The target was a LuxR C-terminal-related transcriptional regulator from Paenibacillus, or possibly one domain of it.

Target sequence: MTEPIHVLLVSDHDICLNELASFLRIQPDFIIHPANIGKEAKRLLLQEPLSVGVLGFELITPFYAGLEIAMELLAVKPIRLILLTSMDEREAILDAFTIGVLNIVDKASYKDIPNAIWEAHRNQISIHPSAAALLRQEVSRLRQAELQRMLTPSEKLVLDLLIQGYTRKQIAEALNVTLNSVKFHVRGLIKKIGGKSGREAVRRGKSRGYPYS

The starting binder was an antibody Fv with these chains: VH: EVQLQESGPSLVKPSQTLSLTCSVTGDSIRIKSWSWIRKFPGNKLEYMGYITKSGKTYYHPSLKSRISITRDTSKNQHYLQLSSVTTEDTATYYCANGTLPYWGEGTLVTVSA VL: DIVLTQSPATLSVTPGDSVSLSCRASQSLPFMFHWYQQKSHESPRLLIKYAYIRASGIPSRFSGSGSGTDFTLSINSVETEDFGMYFCQQTSSDSLTFGGGTKLEIK

Here is the predicted structure of the unmutated complex.
């Protein structure tokens, strides 16, 4: 016999809380500990052997912000949290992951919650499809922003013109600088972006989504 | 991104009802709440209230008897009504989205005889 | 209601200085605490959310810290564009309030 999984279930709506609890109780291995408010949730976290928490809240409303409850619970102890919410707000979803929420499931996909609970209980790293694309896009954006901060203004100008297909001579003319100055900046680009030549640096810049004018 | 524009009268007489409209454009479809905030002379900010997409409202207790916030999701607009105004209601009024709001440009409303 | 008290009311600095702005809450707060900047003739702009997370597009010289009743906004190497008003805000529970503001001015 496997030991039961103790699941904290927190929601701001009594009807949604009861319906979700009834759905989860179909799983014979789950013991569901429902709570309507953060105070009750914290009491249960201290008193019961909770393994996983499922938070059913709207992220952006002042009174029912899932982020507030998540932060309060994580301040008590490091419970594995799954947020069940609408995927309407990109920034709020990203903030949830930043504060330590393990997984986020769109309300329309609530039938995936039992599996998300099992994965969290077993320390299996998983990101539900409803959040995965958003996280992938954000990693790309952060990498691009980091690379852009590393470049000097001159290096950015040179890279932009290289991406547009300008030769080094054309860049020197366009920027009213010497060809040696352009070569110096290309070496700086290669050092920061990588590659063995200006052409390879341009390919790497394009593949990382560097903007050009 | 999200753009917000307040509109309405800049001058209102005491005892009248102040009515303002907020028009939201850009990537607004994903916002679930709409807020009103005002800034008094002397730089004091007051959160007045919000309305959600579902129509749920919150009003600051000091305003609860005089304030109404409504919305028309088909027009991407939300509205502030503040009844029985006095000169103490003179302020710059901002509309905003979300709990961490994107702020409009603000509109100065003067309450004066 | 939760009262947020900002200090100092005015802070005069030279560009390049590092400064800290304080906000004290009348009761202990969770991390639903935020900082805004308002320059003359502009709308407030979100700087720091959830006590320590920079909003999108905010320079790294801005940072937030604190918990409980004491919260701090730090600006490393103030730039001329940073002068203006700074407000703290809390969004905990069923209330949303702002602090009285700190004016950051040159000199």
């Amino acid at each position: 016999m496997t030991e039961p999984i103790h699941v904290l279930l927190v929601s701001d709506h009594d009807i949604c809380l009861n319906e979700l609890a009834s759905f989860l109780r179909i799983q014979p291995d789950f013991i569901i500990h429902p709570a309507n408010i953060g105070k009750e949730a914290k009491r249960l976290l201290l008193q019961e052997p909770l393994s996983v928490g499922v938070l059913g809240f709207e992220l952006i409303t002042p009174f029912y912000a899932g982020l507030e409850i998540a932060m309060e619970l994580l301040a008590v102890k490091p419970i594995r949290l799954i947020l069940l919410t609408s995927m309407d707000e990109r920034e709020a979803i990203l903030d949830a992951f930043t504060i330590g929420v393990l997984n986020i499931v769109d309300k329309a996909s609530y039938k995936d919650i039992p599996n998300a609970i099992w994965e969290a209980h077993r320390n299996q790293i998983s990101i539900h499809p409803s959040a995965a694309a958003l996280l992938r896009q954000e990693v790309s954006r952060l990498r691009q922003a980091e690379l852009q901060r590393m470049l000097t203004p001159s290096e950015k100008l040179v890279l932009d013109l290289l991406i547009q297909g300008y030769t080094r001579k054309q860049i020197a003319e366009a920027l009213n600088v010497t060809l040696n100055s352009v070569k110096f900046h290309v070496r700086g680009l290669i050092k920061k972006i990588g590659g063995k030549s200006g052409r390879e640096a341009v390919r790497r810049g394009k593949s990382r989504g560097y903007p050009y004018s | 991104e999200v753009q917000l524009q307040e509109s309405g009268p800049s001058l209102v007489k005491p005892s009248q009802t102040l009515s303002l409209t907020c028009s939201v454009t850009g990537d607004s479809i994903r916002i679930k709440s709409w807020s009103w905030i005002r800034k008094f002379p002397g730089n004091k900010l007051e959160y007045m209230g919000y309305i959600t997409k579902s129509g749920k409202t919150y009003y600051h207790p000091s305003l609860k008897s005089r304030i109404s916030i409504t919305r028309d999701t088909s027009k991407n607009q939300h509205y502030l009504q503040l009844s029985s105004v006095t000169t103490e209601d003179t302020a710059t009024y901002y509309c905003a989205n979300g709990t961490l709001p994107y702020w409009g440009e603000g509109t100065l409303v003067t309450v004066s005889a | 209601d939760i009262v947020l008290t900002q200090s100092p009311a005015t802070l005069s600095v030279t560009p390049g200085d590092s400064v800290s702005l304080s906000c004290r809450a009348s009761q202990s707060l969770p991390f639903m605490f935020h900082w805004y900047q308002q320059k003359s003739h502009e709308s407030p702009r979100l700087l720091i959310k959830y006590a320590y997370i920079r909003a999108s597009g905010i320079p790294s010289r801005f940072s937030g810290s604190g918990s409980g009743t004491d919260f701090t906004l730090s600006i490393n190497s103030v730039e001329t564009e940073d002068f203006g008003m700074y407000f703290c805000q809390q969004t905990s529970s069923d209330s949303l309030t702002f602090g009285g503001g700190t004016k950051l001015e040159i000199k």

The site comprised the T61–Y64 loop, a helical stretch from L67 to A75, residues from D88 to I99, and parts of the C-terminal region, including R141. It mixed hydrophobic side chains with many acidic ones. Binder residues carry H: (heavy) or L: (light) and are numbered sequentially along each chain, while target residues have no prefix. All structures and changes in binding were computed, not measured.

Each mutant was made from, and compared with, the best design up to that point, called the working design. At first this was the starting Fv, which could not be placed reliably on the target.

## Mutant 1

L:F33L replaced an aromatic ring in CDR-L1 with a smaller aliphatic group, and L:S95T added a methyl group in CDR-L3. Neither original residue had assignable contacts. The predicted effect was negative, and the pair was dropped. The mutant's placement was also uncertain, so no structural reason could be given.

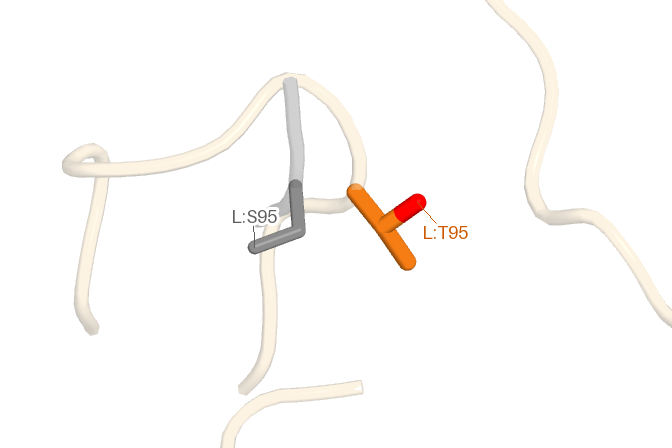
The L:S95T swap in an overlay of the two designs, with the old side chain gray and the new one orange; target residues, blue in the close-ups, are too distant to appear here. The close-ups each come from a single predicted structure, whose polar contacts are dashed; the text counts only contacts that most of the models share.

## Mutant 2

H:I31H and H:K32Y put aromatic rings at neighboring CDR-H1 positions whose partners on the target were unknown. This mutant was expected to be a weaker binder and was set aside. It too lacked a dependable binding mode from which to read a cause.

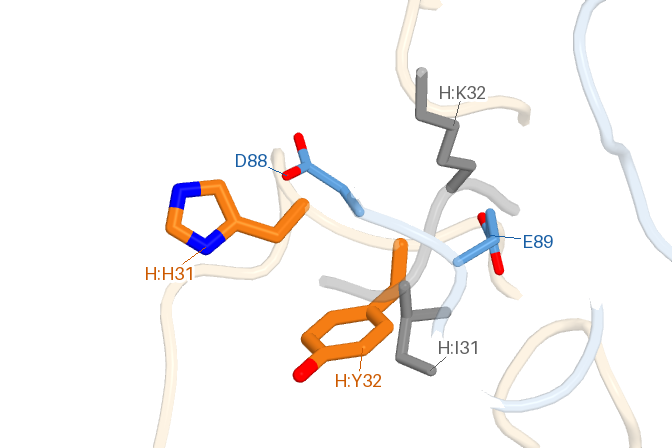
H:I31H and H:K32Y in an overlay of the two designs, with target D88 and E89.

## Mutant 3

L:L29V shortened a hydrophobic CDR-L1 side chain that had no established contacts. The swap was computed to be highly favorable, and the mutant became the working design. The Fv now took up a defined position, although L:V29 itself made no consistent contact with the target. The benefit was therefore probably indirect. This position often points inward and anchors CDR-L1, so valine may have changed how the loop presented its other residues.

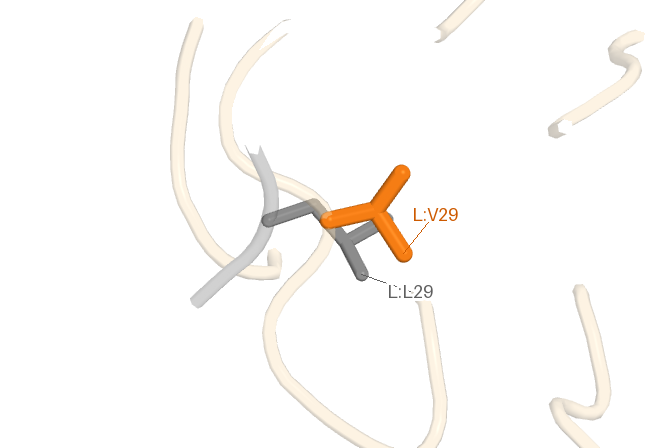
L:L29V, with no target residue near enough to be shown.

## Mutant 4

H:K32H was combined with L:M32Y. The lysine had rested against D88, and the methionine against Y64 and E68. The predicted effect was strongly negative, and both swaps were discarded. The Fv could no longer be positioned with confidence. Two flexible side chains had given way to rigid rings that may have fitted poorly, though their separate effects were unknown.

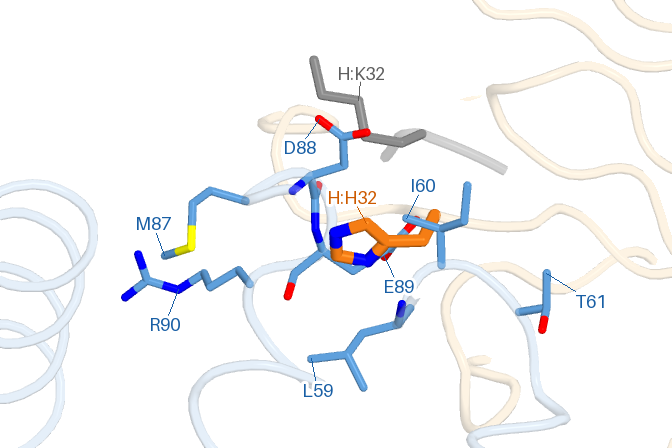
H:K32H overlaid on the earlier complex, near target T61, D88, E89 and R90.

## Mutant 5

L:P30S replaced a CDR-L1 proline that had no lasting hold on the target. L:T91Q lengthened a CDR-L3 residue that only grazed P62 and F63. A stronger binder was expected from this pair, and both swaps were carried forward.

L:S30 lay against E68 and E72 and hydrogen-bonded to E72, while L:Q91 formed a hydrogen bond to the P62 backbone. L:Y52 also came into contact with M71. A hydroxyl suits an acidic surface, and glutamine can reach backbone atoms beyond the range of threonine. Either or both could have accounted for the gain.

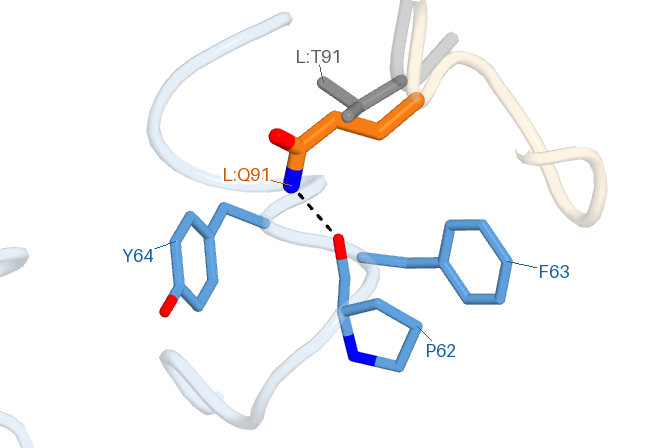
L:T91Q beside target P62, F63 and Y64.

## Mutant 6

L:S95T was next made alone, at a serine that brushed F63. It was computed to be unfavorable and was not kept. Threonine met F63 just as lightly. Elsewhere, L:K49 gained a salt bridge to E91, but L:Y50 lost its hydrogen bond to D95. The branched side chain may have disturbed the seating of the light chain, though its own contacts did not explain the result.

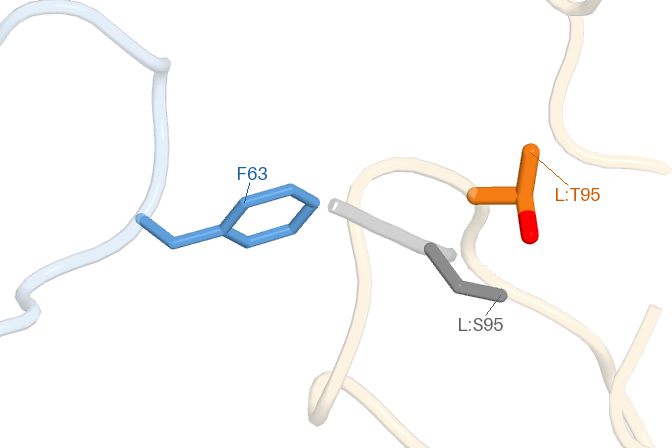
L:S95T and target F63.

## Mutant 7

L:F31Y added a hydroxyl to a ring that sat against M71 and A75. It was paired with L:F33L, at a position without regular target contact. The predicted effect was positive, making this the new working design.

L:Y31 retained both hydrophobic partners and also reached E72, while L:L33 remained outside the interface. L:I53 gained contact with I99, and L:S30 kept its hydrogen bond to E72 but no longer nestled against it. Tyrosine plausibly suited a hydrophobic patch with an acidic rim, but an internal contribution from leucine could not be excluded.

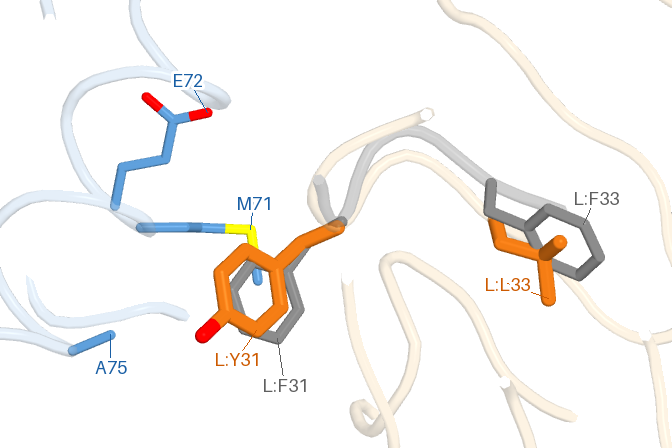
L:F31Y and L:F33L, with target M71, E72 and A75.

## Mutant 8

H:T99R introduced a long, positive side chain into CDR-H3, where threonine had fitted against P62. It came with L:S95T, at the edge of F63. The mutant was expected to be a much weaker binder and was rejected.

H:R99 lay against Y64 instead of P62, and L:T95 drifted from F63. L:Q91 lost its backbone hydrogen bond and L:Y31 its contact with E72. New contact between L:D94 and F63, and relief of the like-charge approach of H:R30 to R141, evidently did not compensate. A loosened grip on P62 was a likely cause.

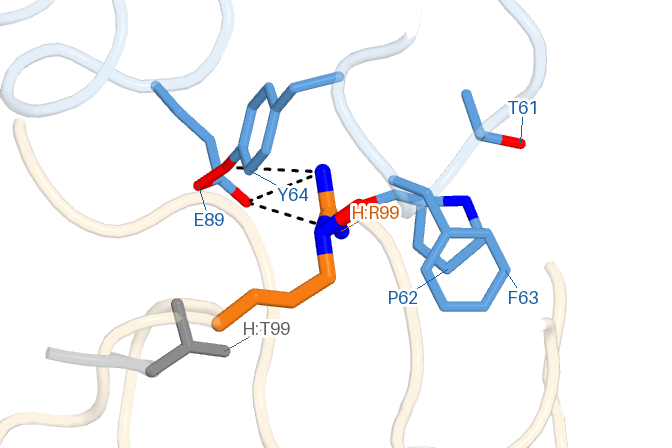
H:T99R with target P62, F63, Y64 and E89.

## Mutant 9

H:K32L removed a positive charge that now only skimmed D88 and E89, and L:S95T again altered the serine bordering F63. Together they were computed to be unfavorable, leaving the working design in place.

H:L32 sat more closely against both acidic residues, while L:T95 stayed peripheral. L:S92 gained a hydrogen bond to E68, and L:S30 took over from L:Y31 in lying against E72. Leucine offers carboxylates no polar partner, but L:S95T had carried a predicted cost by itself and might have explained the decline.

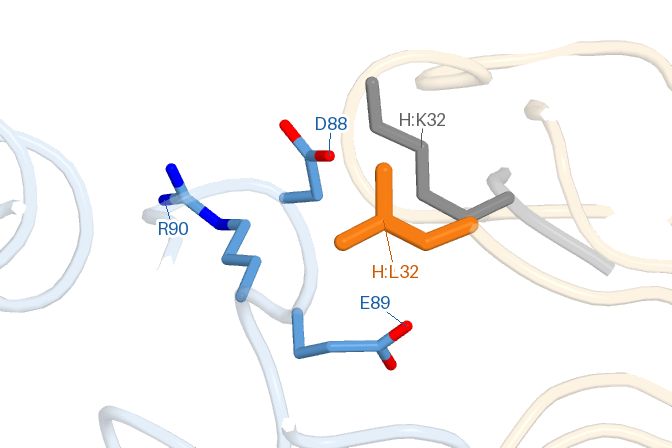
H:K32L near target D88, E89 and R90.

## Mutant 10

L:S92R and L:S95D placed opposite charges in CDR-L3. Both serines had touched F63 lightly, and L:S92 had also grazed E68. The predicted effect was negative, and neither swap was retained.

L:R92 formed salt bridges with E68 and E72, whereas L:D95 had no persistent contact. The Fv moved on the target, with H:Y50 leaning on F63 in place of T61 and L:Y31 leaving E72. This rearrangement, or an added negative charge near an acidic surface, may have outweighed the salt bridges.

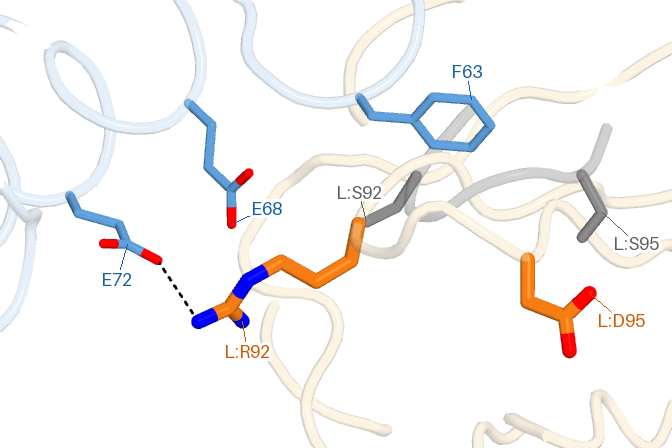
L:S92R and L:S95D, with target F63, E68 and E72.

## Mutant 11

H:T99R, at the threonine adjoining P62, was paired with L:A55E, at a CDR-L2 alanine that did not engage the target. The result was expected to be a weaker binder, so the working design stood.

H:R99 lay along Y64, hydrogen-bonded to it and formed a salt bridge with D95. H:K32 moved against E89, and L:E55 found no partner. Arginine had again given up P62, which suggested that its new polar contacts were an inadequate exchange, although the glutamate might also have contributed.

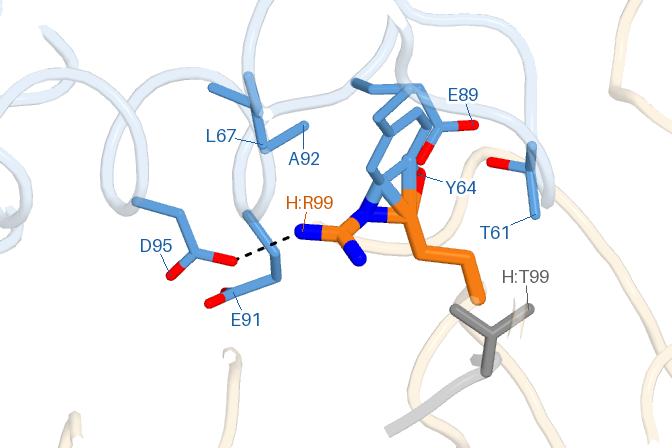
H:T99R among target Y64, L67, E91 and D95.

## Mutant 12

H:T99R was made on its own, changing only the CDR-H3 residue that met P62. The swap was computed to be very unfavorable and was abandoned.

Arginine settled against F63 and Y64. L:S56 gained a hydrogen bond to R141, but L:Y31 lost A75 and L:I53 lost I99. Here the penalty could be assigned to arginine itself. Its loss of P62 in every mutant that carried it suggested that this position needed a compact side chain.

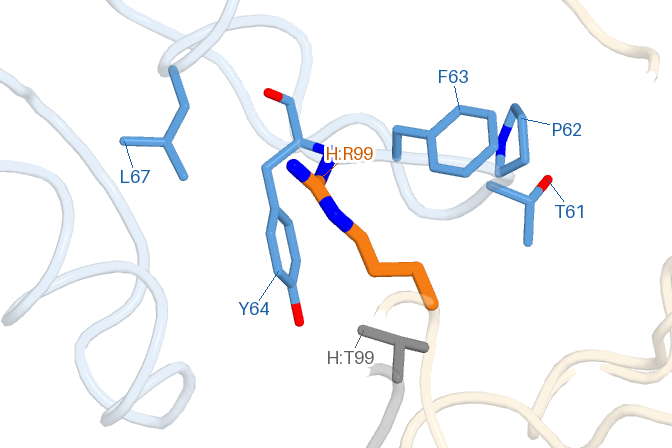
H:T99R with target P62, F63, Y64 and L67.

## Mutant 13

L:S30P and L:Y31F restored two starting residues. The serine had contacted E68 and hydrogen-bonded to E72, and the tyrosine had spanned M71, E72 and A75. A large negative effect was predicted, so serine and tyrosine stayed.

L:P30 touched E72 without a hydrogen bond and no longer met E68, while L:F31 kept only M71 and A75. The binder changed position, and L:K49 gained a salt bridge to E91. The two hydroxyls probably helped seat CDR-L1 on the acidic helix, although proline's backbone constraint could also have mattered.

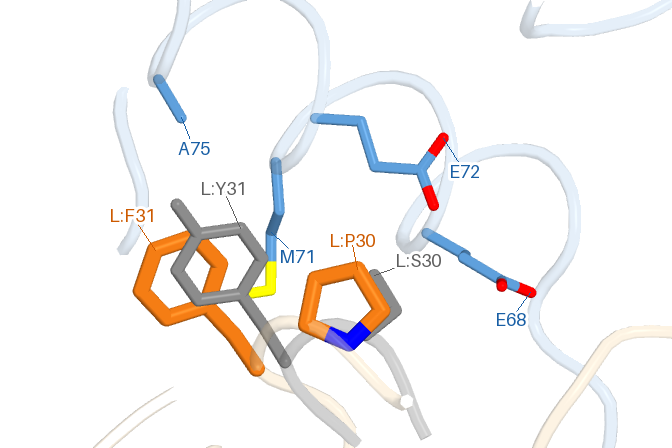
L:S30P and L:Y31F against target E68, M71, E72 and A75.

## Mutant 14

H:K32L, at the lysine on the fringe of D88 and E89, was combined with L:S93R, at a serine in slight contact with F63. The predicted effect was essentially neutral, and the working design was kept.

Leucine again pressed against both acidic residues, while L:R93 only brushed F63 and E68. The changes around E68 and E72 seen in mutant 9 recurred. Unless the arginine masked a cost, leucine was tolerated, which pointed toward L:S95T as the liability in that earlier mutant.

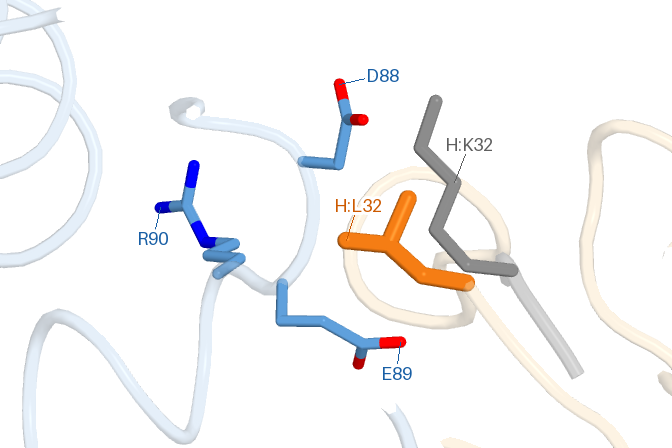
H:K32L with target D88, E89 and R90.

## Final design and target preferences

Mutant 7 was the best design overall, carrying L:L29V, L:P30S, L:F31Y, L:F33L and L:T91Q with an unchanged heavy chain. It was expected to be a much stronger binder than the starting Fv, although its modelled interface was only moderately confident.

Final sequences: VH: EVQLQESGPSLVKPSQTLSLTCSVTGDSIRIKSWSWIRKFPGNKLEYMGYITKSGKTYYHPSLKSRISITRDTSKNQHYLQLSSVTTEDTATYYCANGTLPYWGEGTLVTVSA VL: DIVLTQSPATLSVTPGDSVSLSCRASQSVSYMLHWYQQKSHESPRLLIKYAYIRASGIPSRFSGSGSGTDFTLSINSVETEDFGMYFCQQQSSDSLTFGGGTKLEIK

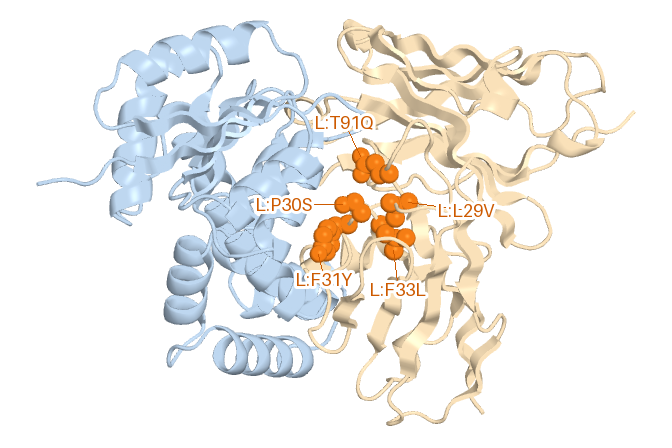
The final complex, with the target pale blue, the binder pale orange and side chains that differ from the start as orange spheres.

Three parts of the target carried the modelled interface. P62 was surrounded by H:Y50, H:Y58, H:T99 and L:L96, while H:Y50 and L:Q91 hydrogen-bonded to the backbone of T61 and P62, respectively. On the E68–A75 helix, L:S30, L:Y31, L:M32 and L:Y52 covered acidic and hydrophobic side chains. D95 formed a salt bridge with L:K49 and a hydrogen bond with L:Y50, and L:I53 lay against nearby T98 and I99. Most of these binder residues were never varied, including H:R30, which remained close to the like charges of R90 and R141.

The predictions favored compact threonine at H:99 against P62 and a side chain long enough to hydrogen-bond to that loop's backbone at L:91. For the helix, they favored a small hydroxyl at L:30 and a hydroxyl-bearing ring at L:31, supported by valine at L:29. They disfavored arginine at H:99, threonine in place of L:S95, and the combination of rings at H:32 and L:32. Despite the site's acidity, new arginine salt bridges never came with a predicted gain, and the preferred pattern was close packing with neutral hydrogen-bond donors.